Replacements in an antibody Fv modelled against a RelE/StbE toxin

The binder covers a surface made of the target's N-terminal strand and neighbouring helices, where hydrophobic side chains lie among polar and charged ones. The target is a type II toxin-antitoxin mRNA interferase of the RelE/StbE family, from Turicimonas. All structures and binding outcomes here are computed, not measured.

Target sequence: MLNLEITNSFKKDLKTCRRRNLDIQKLDYVFQKLLQEEDVSLFKDHALIGNWINHRELHIQSDWLLIYIKTSESIIAVRTGSHADLFETQHH

Starting Fv: VH: QVQLVQSGAEVKKPGSSVKVSCKASGYTFTEFLISWVRQAPGQGLEYLGIIGPRAGLTNYNEKFKGRVTITADKSTSTAYMELSSLRSEDTAVYYCARIEPITLGDEEVPDVWGQGTMVTVSS VL: DVVMTQSPLSLPVTLGQPASISCRSSQSVNKNSLNVEFYWFQQRPGQSPRRLIYKISNRDSGVPDRFSGSGSGTDFTLKISRVEAEDVGVYYCMQRFAWQYTFGQGTKLEIK

In silico complex, binder last:
Amino acid sequence: MLNLEITNSFKKDLKTCRRRNLDIQKLDYVFQKLLQEEDVSLFKDHALIGNWINHRELHIQSDWLLIYIKTSESIIAVRTGSHADLFETQHH
Amino acid sequence: QVQLVQSGAEVKKPGSSVKVSCKASGYTFTEFLISWVRQAPGQGLEYLGIIGPRAGLTNYNEKFKGRVTITADKSTSTAYMELSSLRSEDTAVYYCARIEPITLGDEEVPDVWGQGTMVTVSS
Amino acid sequence: DVVMTQSPLSLPVTLGQPASISCRSSQSVNKNSLNVEFYWFQQRPGQSPRRLIYKISNRDSGVPDRFSGSGSGTDFTLKISRVEAEDVGVYYCMQRFAWQYTFGQGTKLEIK
């Protein structure tokens, strides 16, 4: 089972998700799948390119994304939020 | 006051099913997870599974191989655990417990357990 | 699958003396990890389990300061600096992996 690590950007995004009343238990469930290396293709999981090289993206639900890095030992949660929040206002 | 109150003791025959209830009060039911744990007489604690009541998402201990089903009724703030195809070794006290989500990890909330439900499986 | 191994399984102790319970996990605990957490529980005779220690070393509210947790990596310890009669019961370590939980076998503490 992999370790879950988060960035400071993810912490800020998470506060925004809570203010928007998004279901944090769905995010927990997605992490459970990722940490146990279970199939996440139903969440439209895919690799990112360009400025997001070595990152992956999946959809927790409609217009709620998770951007993460998978290593041999960890899932690093980098960003979460709407497509607009993640791609239209900030680059990483 | 935060409480988890479980249904009363049950006596069952092998091959039947049991459904134990866990009613939450004193907090927002949909904000926390509910887990189920059992303890056979003279034995240790054993995890059965967990539910996120808001969306009804679950995770189960693989040992129980689809015999366990955990559900939640948001309208009554009640979680349920159903164990099917009962055997004598399923005789145990069954507990529910409130669990915080992983993503709330900066805060630790009070530990809350149900009082336990004795299930006796006898031939 | 994670395996949690407690030692000893039976711990007779004289009142007022220290007690120490060890727990070894097959999976390492990383302090920066949000999903891999380590706990100690107490179960007094006839009662539901009660959390004593969360995140390796933090005492839960109402837990006396004679209880302390320590450890890192795969090896963890619960210490009671001075055992009292009310400490009789079974102690469990537990490791949380997201939505999966694994308990140790339990250590029965008795006054001899």

Numbering is sequential along each chain. Binder residues are marked heavy or light, and all others belong to the target. Each step makes replacements in the template, the best design so far.

1. If we swap in light N35→P and light R96→F, is the binder predicted to hold the target any differently?

Result: Yes, it is predicted to lose hold. In the template, light N35 in CDR-L1 hydrogen-bonds to the backbone of target L2 and L4, while light R96 in CDR-L3 only grazes D28. The variant cannot be placed reliably. Proline constrains the backbone and phenylalanine removes a charge, so either could be responsible.

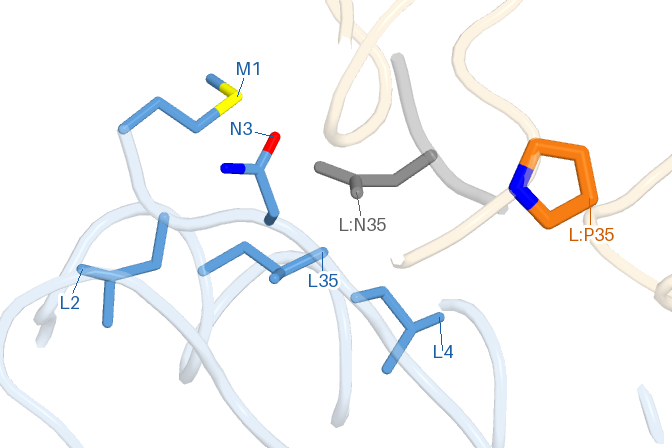
Light N35→P, laid onto the template's pose near target L2, N3, L4 and L35, with the old side chain gray, the new one orange and the target blue. These views use one predicted model apiece and draw its polar contacts as dashes; the text goes by what most predictions agree on, which may be fewer bonds.

2. Does heavy P101→Y with light S33→N raise, lower or preserve predicted binding?

Result: It lowers predicted binding. The tyrosine in CDR-H3 rests against target I24 and D28, and the asparagine in CDR-L1 adds a hydrogen bond to N3. Elsewhere, hydrogen bonds to target N21, M1 and Q32 disappear. The local gains may cost the wider fit, though neither replacement can be singled out.

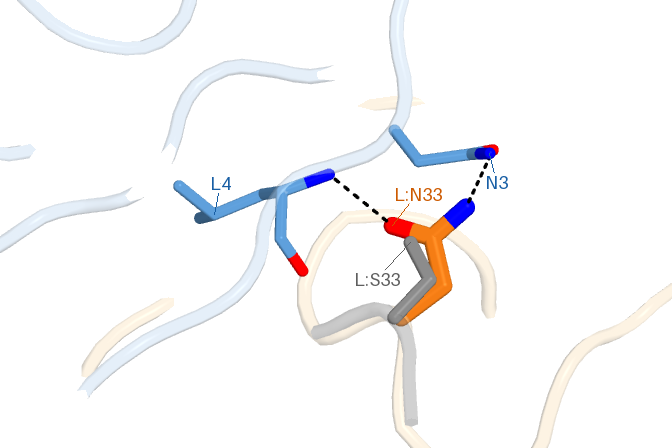
Light S33→N beside target N3 and L4.

3. Is the heavy L33→F variant a weaker or stronger partner for the target?

Result: Weaker, by prediction. Leucine in CDR-H1 lies against target Q25. Phenylalanine reaches D28 as well, but heavy L104 leaves R18 and light A98 leaves Q32, suggesting that the ring shifts other loops.

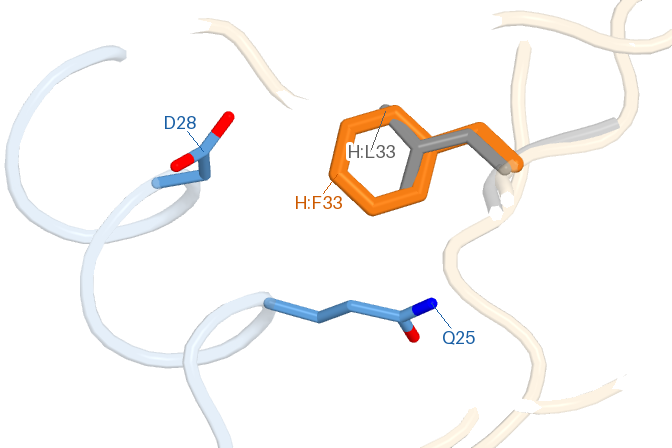
Heavy L33→F beside target Q25 and D28.

4. Is the light W99→Y variant a stronger binder?

Result: No, it is modelled as weaker. This CDR-L3 tryptophan spans D28, Y29 and Q32 on a target helix. Tyrosine gives up the Y29 contact and the backbone hydrogen bond to Q32, probably because its smaller ring covers less of the helix.

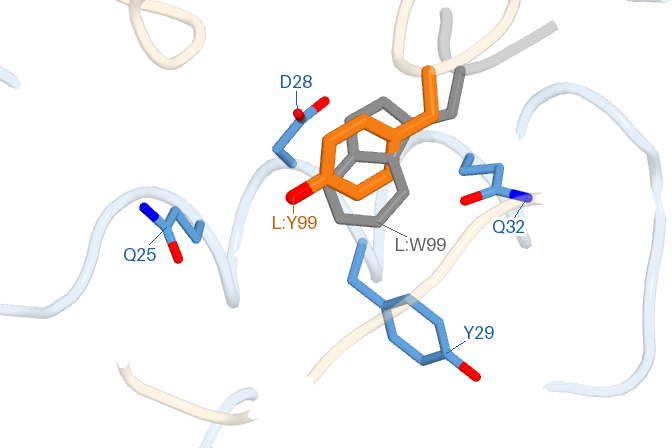
Light W99→Y with target D28, Y29 and Q32.

5. How would you characterise the impact of light R96→N on the bound state?

Result: The modelled bound state is greatly destabilised. Arginine makes only marginal contact with target D28, and the variant has no dependable pose, so contacts do not explain the loss. The positive charge may complement D28 or support the binder's own loops.

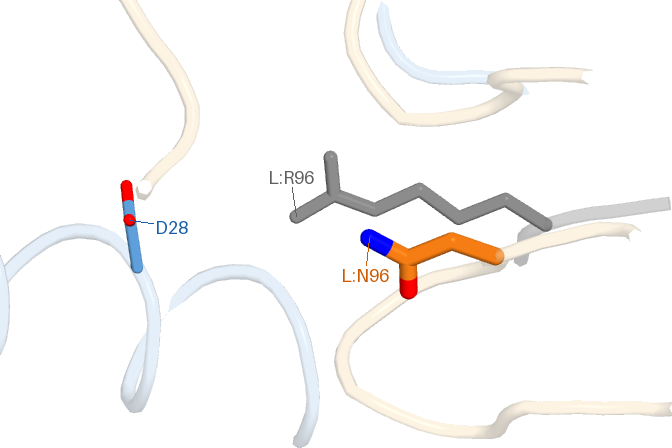
Light R96→N near target D28.

6. If we swap in heavy L57→F, does the binder hold on any differently?

Result: Yes, it is predicted to lose much of its hold. Leucine in CDR-H2 sits against target K26 and Y29. With phenylalanine, the binder's placement becomes uncertain. Both side chains are hydrophobic, so size or shape is the likely difficulty.

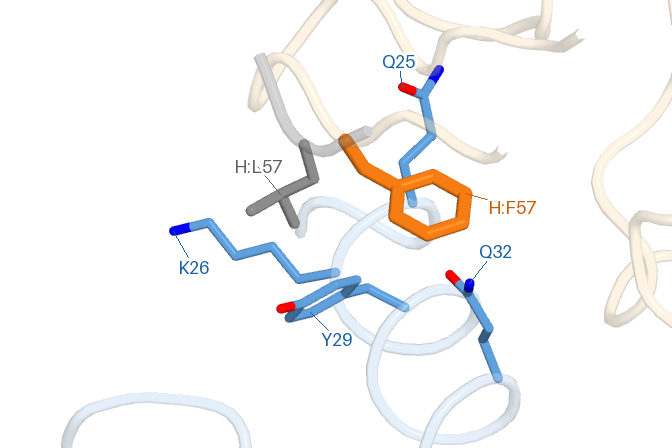
Heavy L57→F near target K26 and Y29.

7. Does light N32→T raise, lower or preserve binding?

Result: It roughly preserves predicted binding, and the template is unchanged. Asparagine in CDR-L1 just brushes target L4 and E5, and threonine brushes only L4. Heavy L104 also loses contact with R18, at no evident cost. Light position 32 appears peripheral.

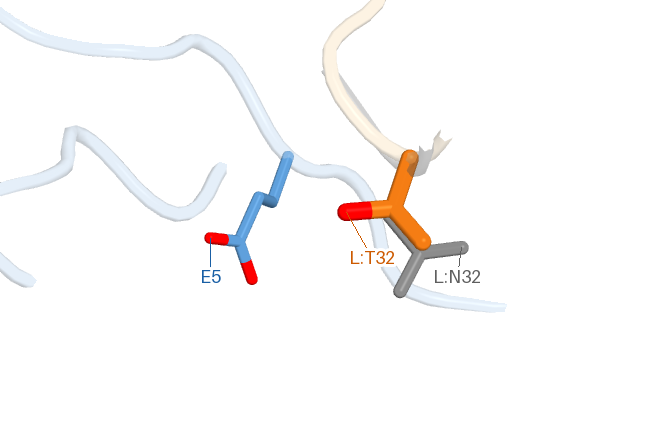
Light N32→T near target E5.

8. Is the light N35→A variant a weaker or stronger partner?

Result: Stronger, by prediction, and it becomes the template. Alanine gives up the hydrogen bonds to the backbone of target L2 and L4, along with the N3 contact, but stays against L4 and L35. Burying an amide means stripping away its water, a cost those bonds may not repay. A methyl group plausibly suits these leucines better.

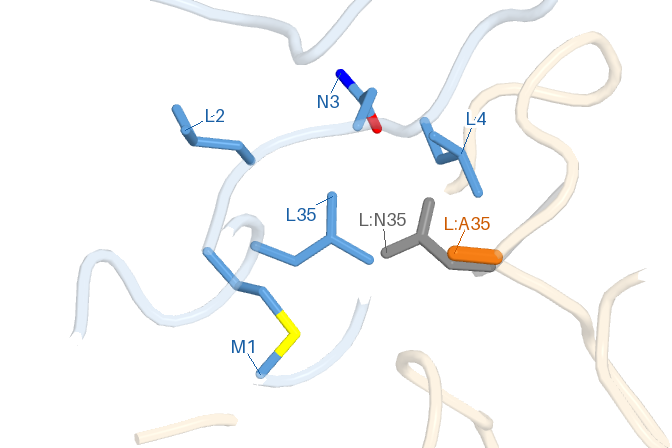
Light N35→A with target L2, N3, L4 and L35.

9. Is the variant with light N30→L and light A35→G a stronger binder?

Result: No, it is predicted to be weaker. Leucine makes fuller contact with target N3, but glycine keeps no lasting contact with L4 or L35, and light S33 releases N3 and L4. Losing the methyl group may loosen CDR-L1, although the effects of the paired replacements cannot be separated.

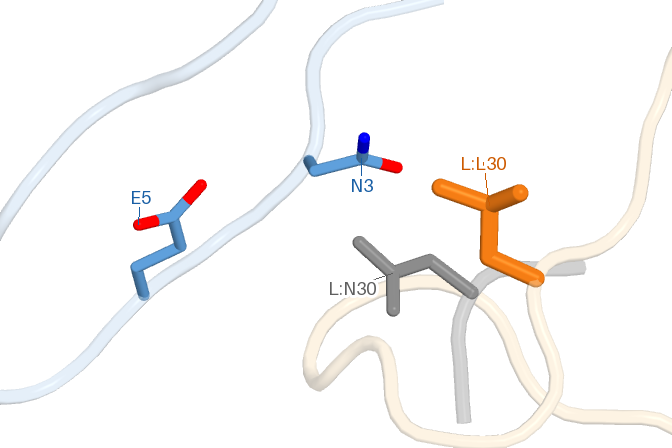
Light N30→L beside target N3 and E5.

10. How would you characterise the impact of heavy G52→S on the bound state?

Result: The computed bound state is destabilised. Glycine in CDR-H2 scarcely meets target Q25, whereas serine hydrogen-bonds to it, as the backbone of heavy E31 now does. However, heavy R54 loses hydrogen bonds to Q25 and the N21 backbone. The space left by glycine may allow a better arrangement around Q25.

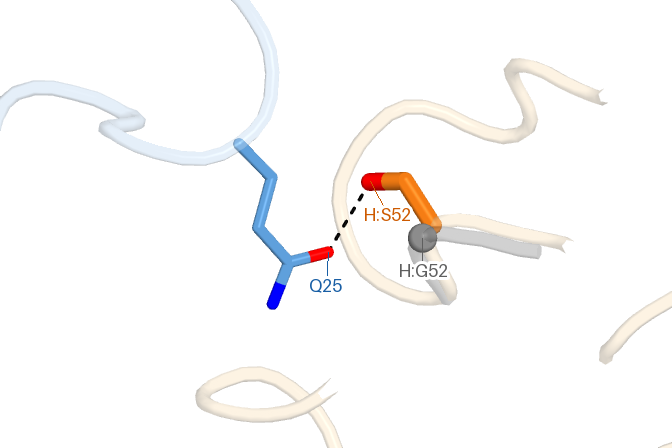
Heavy G52→S beside target Q25.

11. If we swap in light W99→K, does the binder's hold change?

Result: Yes, its predicted hold falls sharply. In this template, tryptophan hydrogen-bonds to target D28 while covering D28, Y29 and Q32. The lysine variant yields no trustworthy pose. A flexible positive side chain apparently cannot substitute for the broad ring, even near an aspartate.

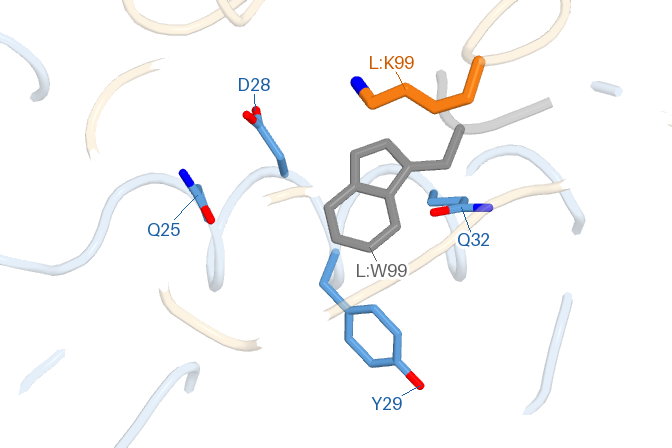
Light W99→K with target D28, Y29 and Q32.

12. Does heavy T103→V raise, lower or preserve binding?

Result: It raises predicted binding greatly, and the replacement joins the template. Threonine in CDR-H3 touches target L27 and F31 and hydrogen-bonds to D28. Valine, with a methyl in place of the hydroxyl, settles against L14 and F31 and bonds to D28 through its backbone. This hydrophobic patch probably prefers a wholly nonpolar side chain. Nearby changes may also help: heavy P101 meets D28, heavy L104 meets I24, and heavy E107 forms a salt bridge with R18.

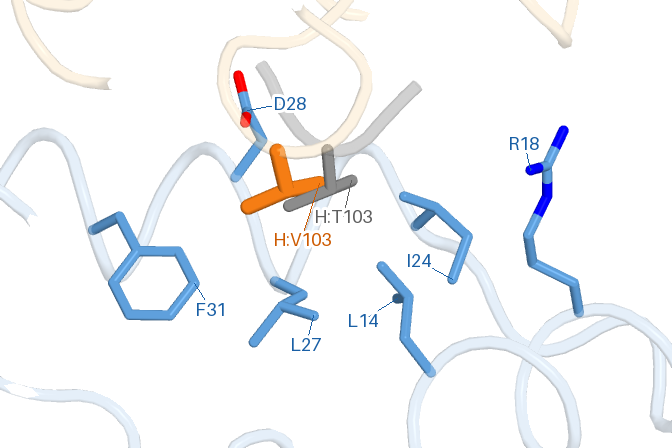
Heavy T103→V among target L14, R18, I24, L27, D28 and F31.

13. Is the heavy L33→Y variant a weaker or stronger partner?

Result: Far weaker, as modelled. Tyrosine keeps the contact with target Q25 and adds a hydrogen bond to D28. Yet heavy F32 loses its backbone bond to Q25, and packing is lost between heavy R54 and N21 and between heavy P101 and D28. As with phenylalanine, a ring here seems to crowd the interface.

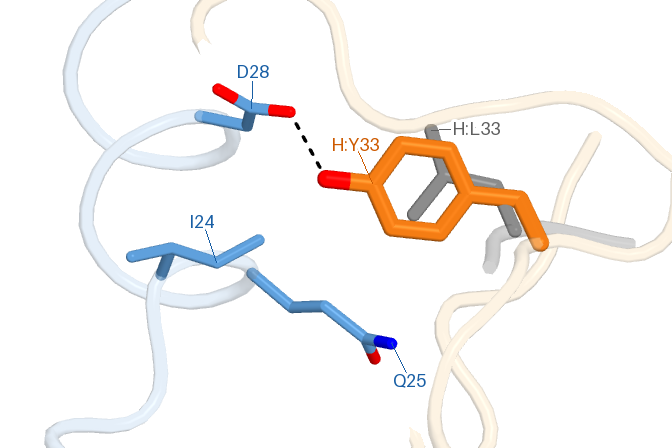
Heavy L33→Y with target I24, Q25 and D28.

14. Is the light A98→Q variant a stronger binder?

Result: No, it is predicted to be much weaker. Alanine in CDR-L3 touches target Q32. Glutamine extends to L35 too, while light N30 loses its hydrogen bond to N3. These modest changes hardly explain so large a drop, though room may be limited here.

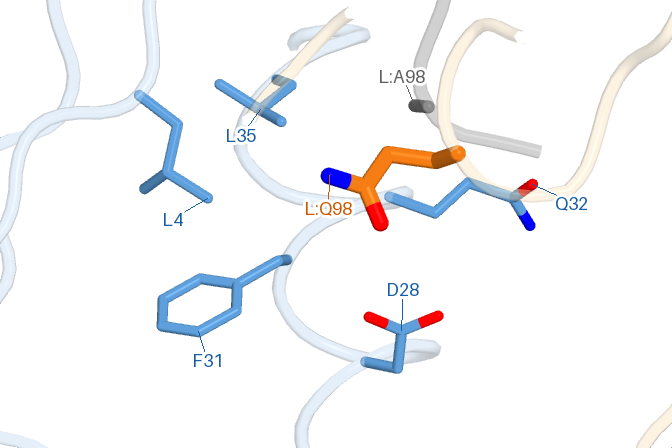
Light A98→Q near target F31, Q32 and L35.

15. How would you characterise the impact of light W99→H on the bound state?

Result: The predicted bound state is strongly destabilised. Histidine still touches target D28 and Q32, but no longer hydrogen-bonds to them or reaches Y29. Together with tyrosine and lysine, it suggests that this site needs tryptophan's size and shape.

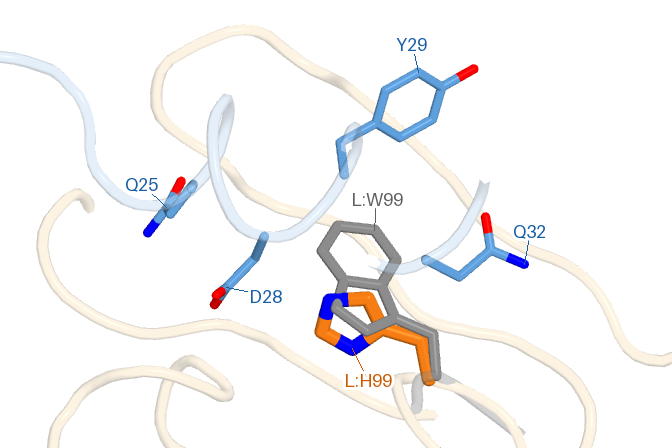
Light W99→H with target D28, Y29 and Q32.

16. If we swap in heavy N59→Y and heavy P101→M, does the binder hold on any differently?

Result: Yes, it is predicted to hold on better, and both replacements enter the template. Tyrosine in CDR-H2 trades a hydrogen bond to target Q32 for packing against it. Methionine extends proline's D28 contact to I24 and Q25. Heavy V103 also reaches F10, while heavy L104 leaves I24. Fuller coverage of the helix may explain the gain, but neither replacement can be credited alone.

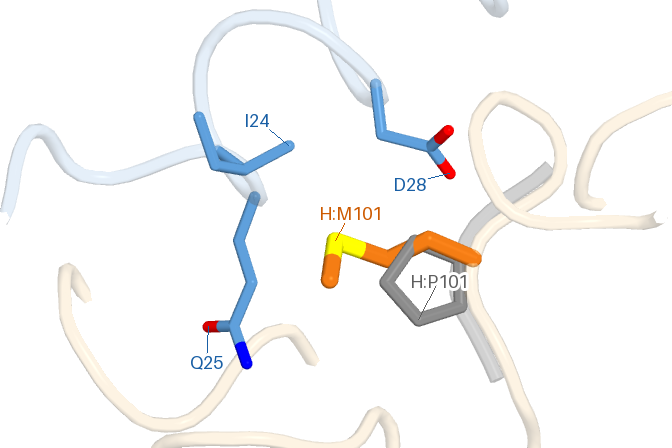
Heavy P101→M with target I24, Q25 and D28.

The best design overall carries light N35→A and heavy T103→V, N59→Y and P101→M. It is predicted to bind far better than the start, with a confidently modelled interface.

Final Fv: VH: QVQLVQSGAEVKKPGSSVKVSCKASGYTFTEFLISWVRQAPGQGLEYLGIIGPRAGLTYYNEKFKGRVTITADKSTSTAYMELSSLRSEDTAVYYCARIEMIVLGDEEVPDVWGQGTMVTVSS VL: DVVMTQSPLSLPVTLGQPASISCRSSQSVNKNSLAVEFYWFQQRPGQSPRRLIYKISNRDSGVPDRFSGSGSGTDFTLKISRVEAEDVGVYYCMQRFAWQYTFGQGTKLEIK

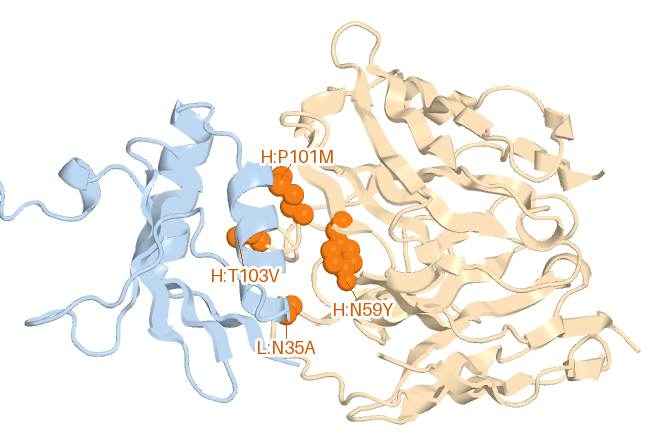
The whole final complex, with the target pale blue, the binder pale orange and side chains that differ from the start as orange spheres.

On the target helix bearing Q25, D28, Y29 and Q32, the predictions favour tryptophan at light 99, leucines at heavy 33 and 57, and backbone hydrogen bonds from the heavy loops to Q25 and D28. Tyrosine at heavy 59 and methionine at heavy 101 are favoured as a pair. The hydrophobic spots appear to want compact nonpolar side chains: valine at heavy 103 against F10 and F31, and alanine at light 35 against L4 and L35, next to the backbone pairing of light L34 with the target strand. Arginine at light 96 is favoured despite its slight contact.

The predictions argue against aromatic rings at heavy 33 or 57, against enlarging heavy G52 or light A98, and against smaller side chains in place of light W99. A new hydrogen bond is no guarantee of better predicted binding on this surface, especially when established contacts are lost alongside it.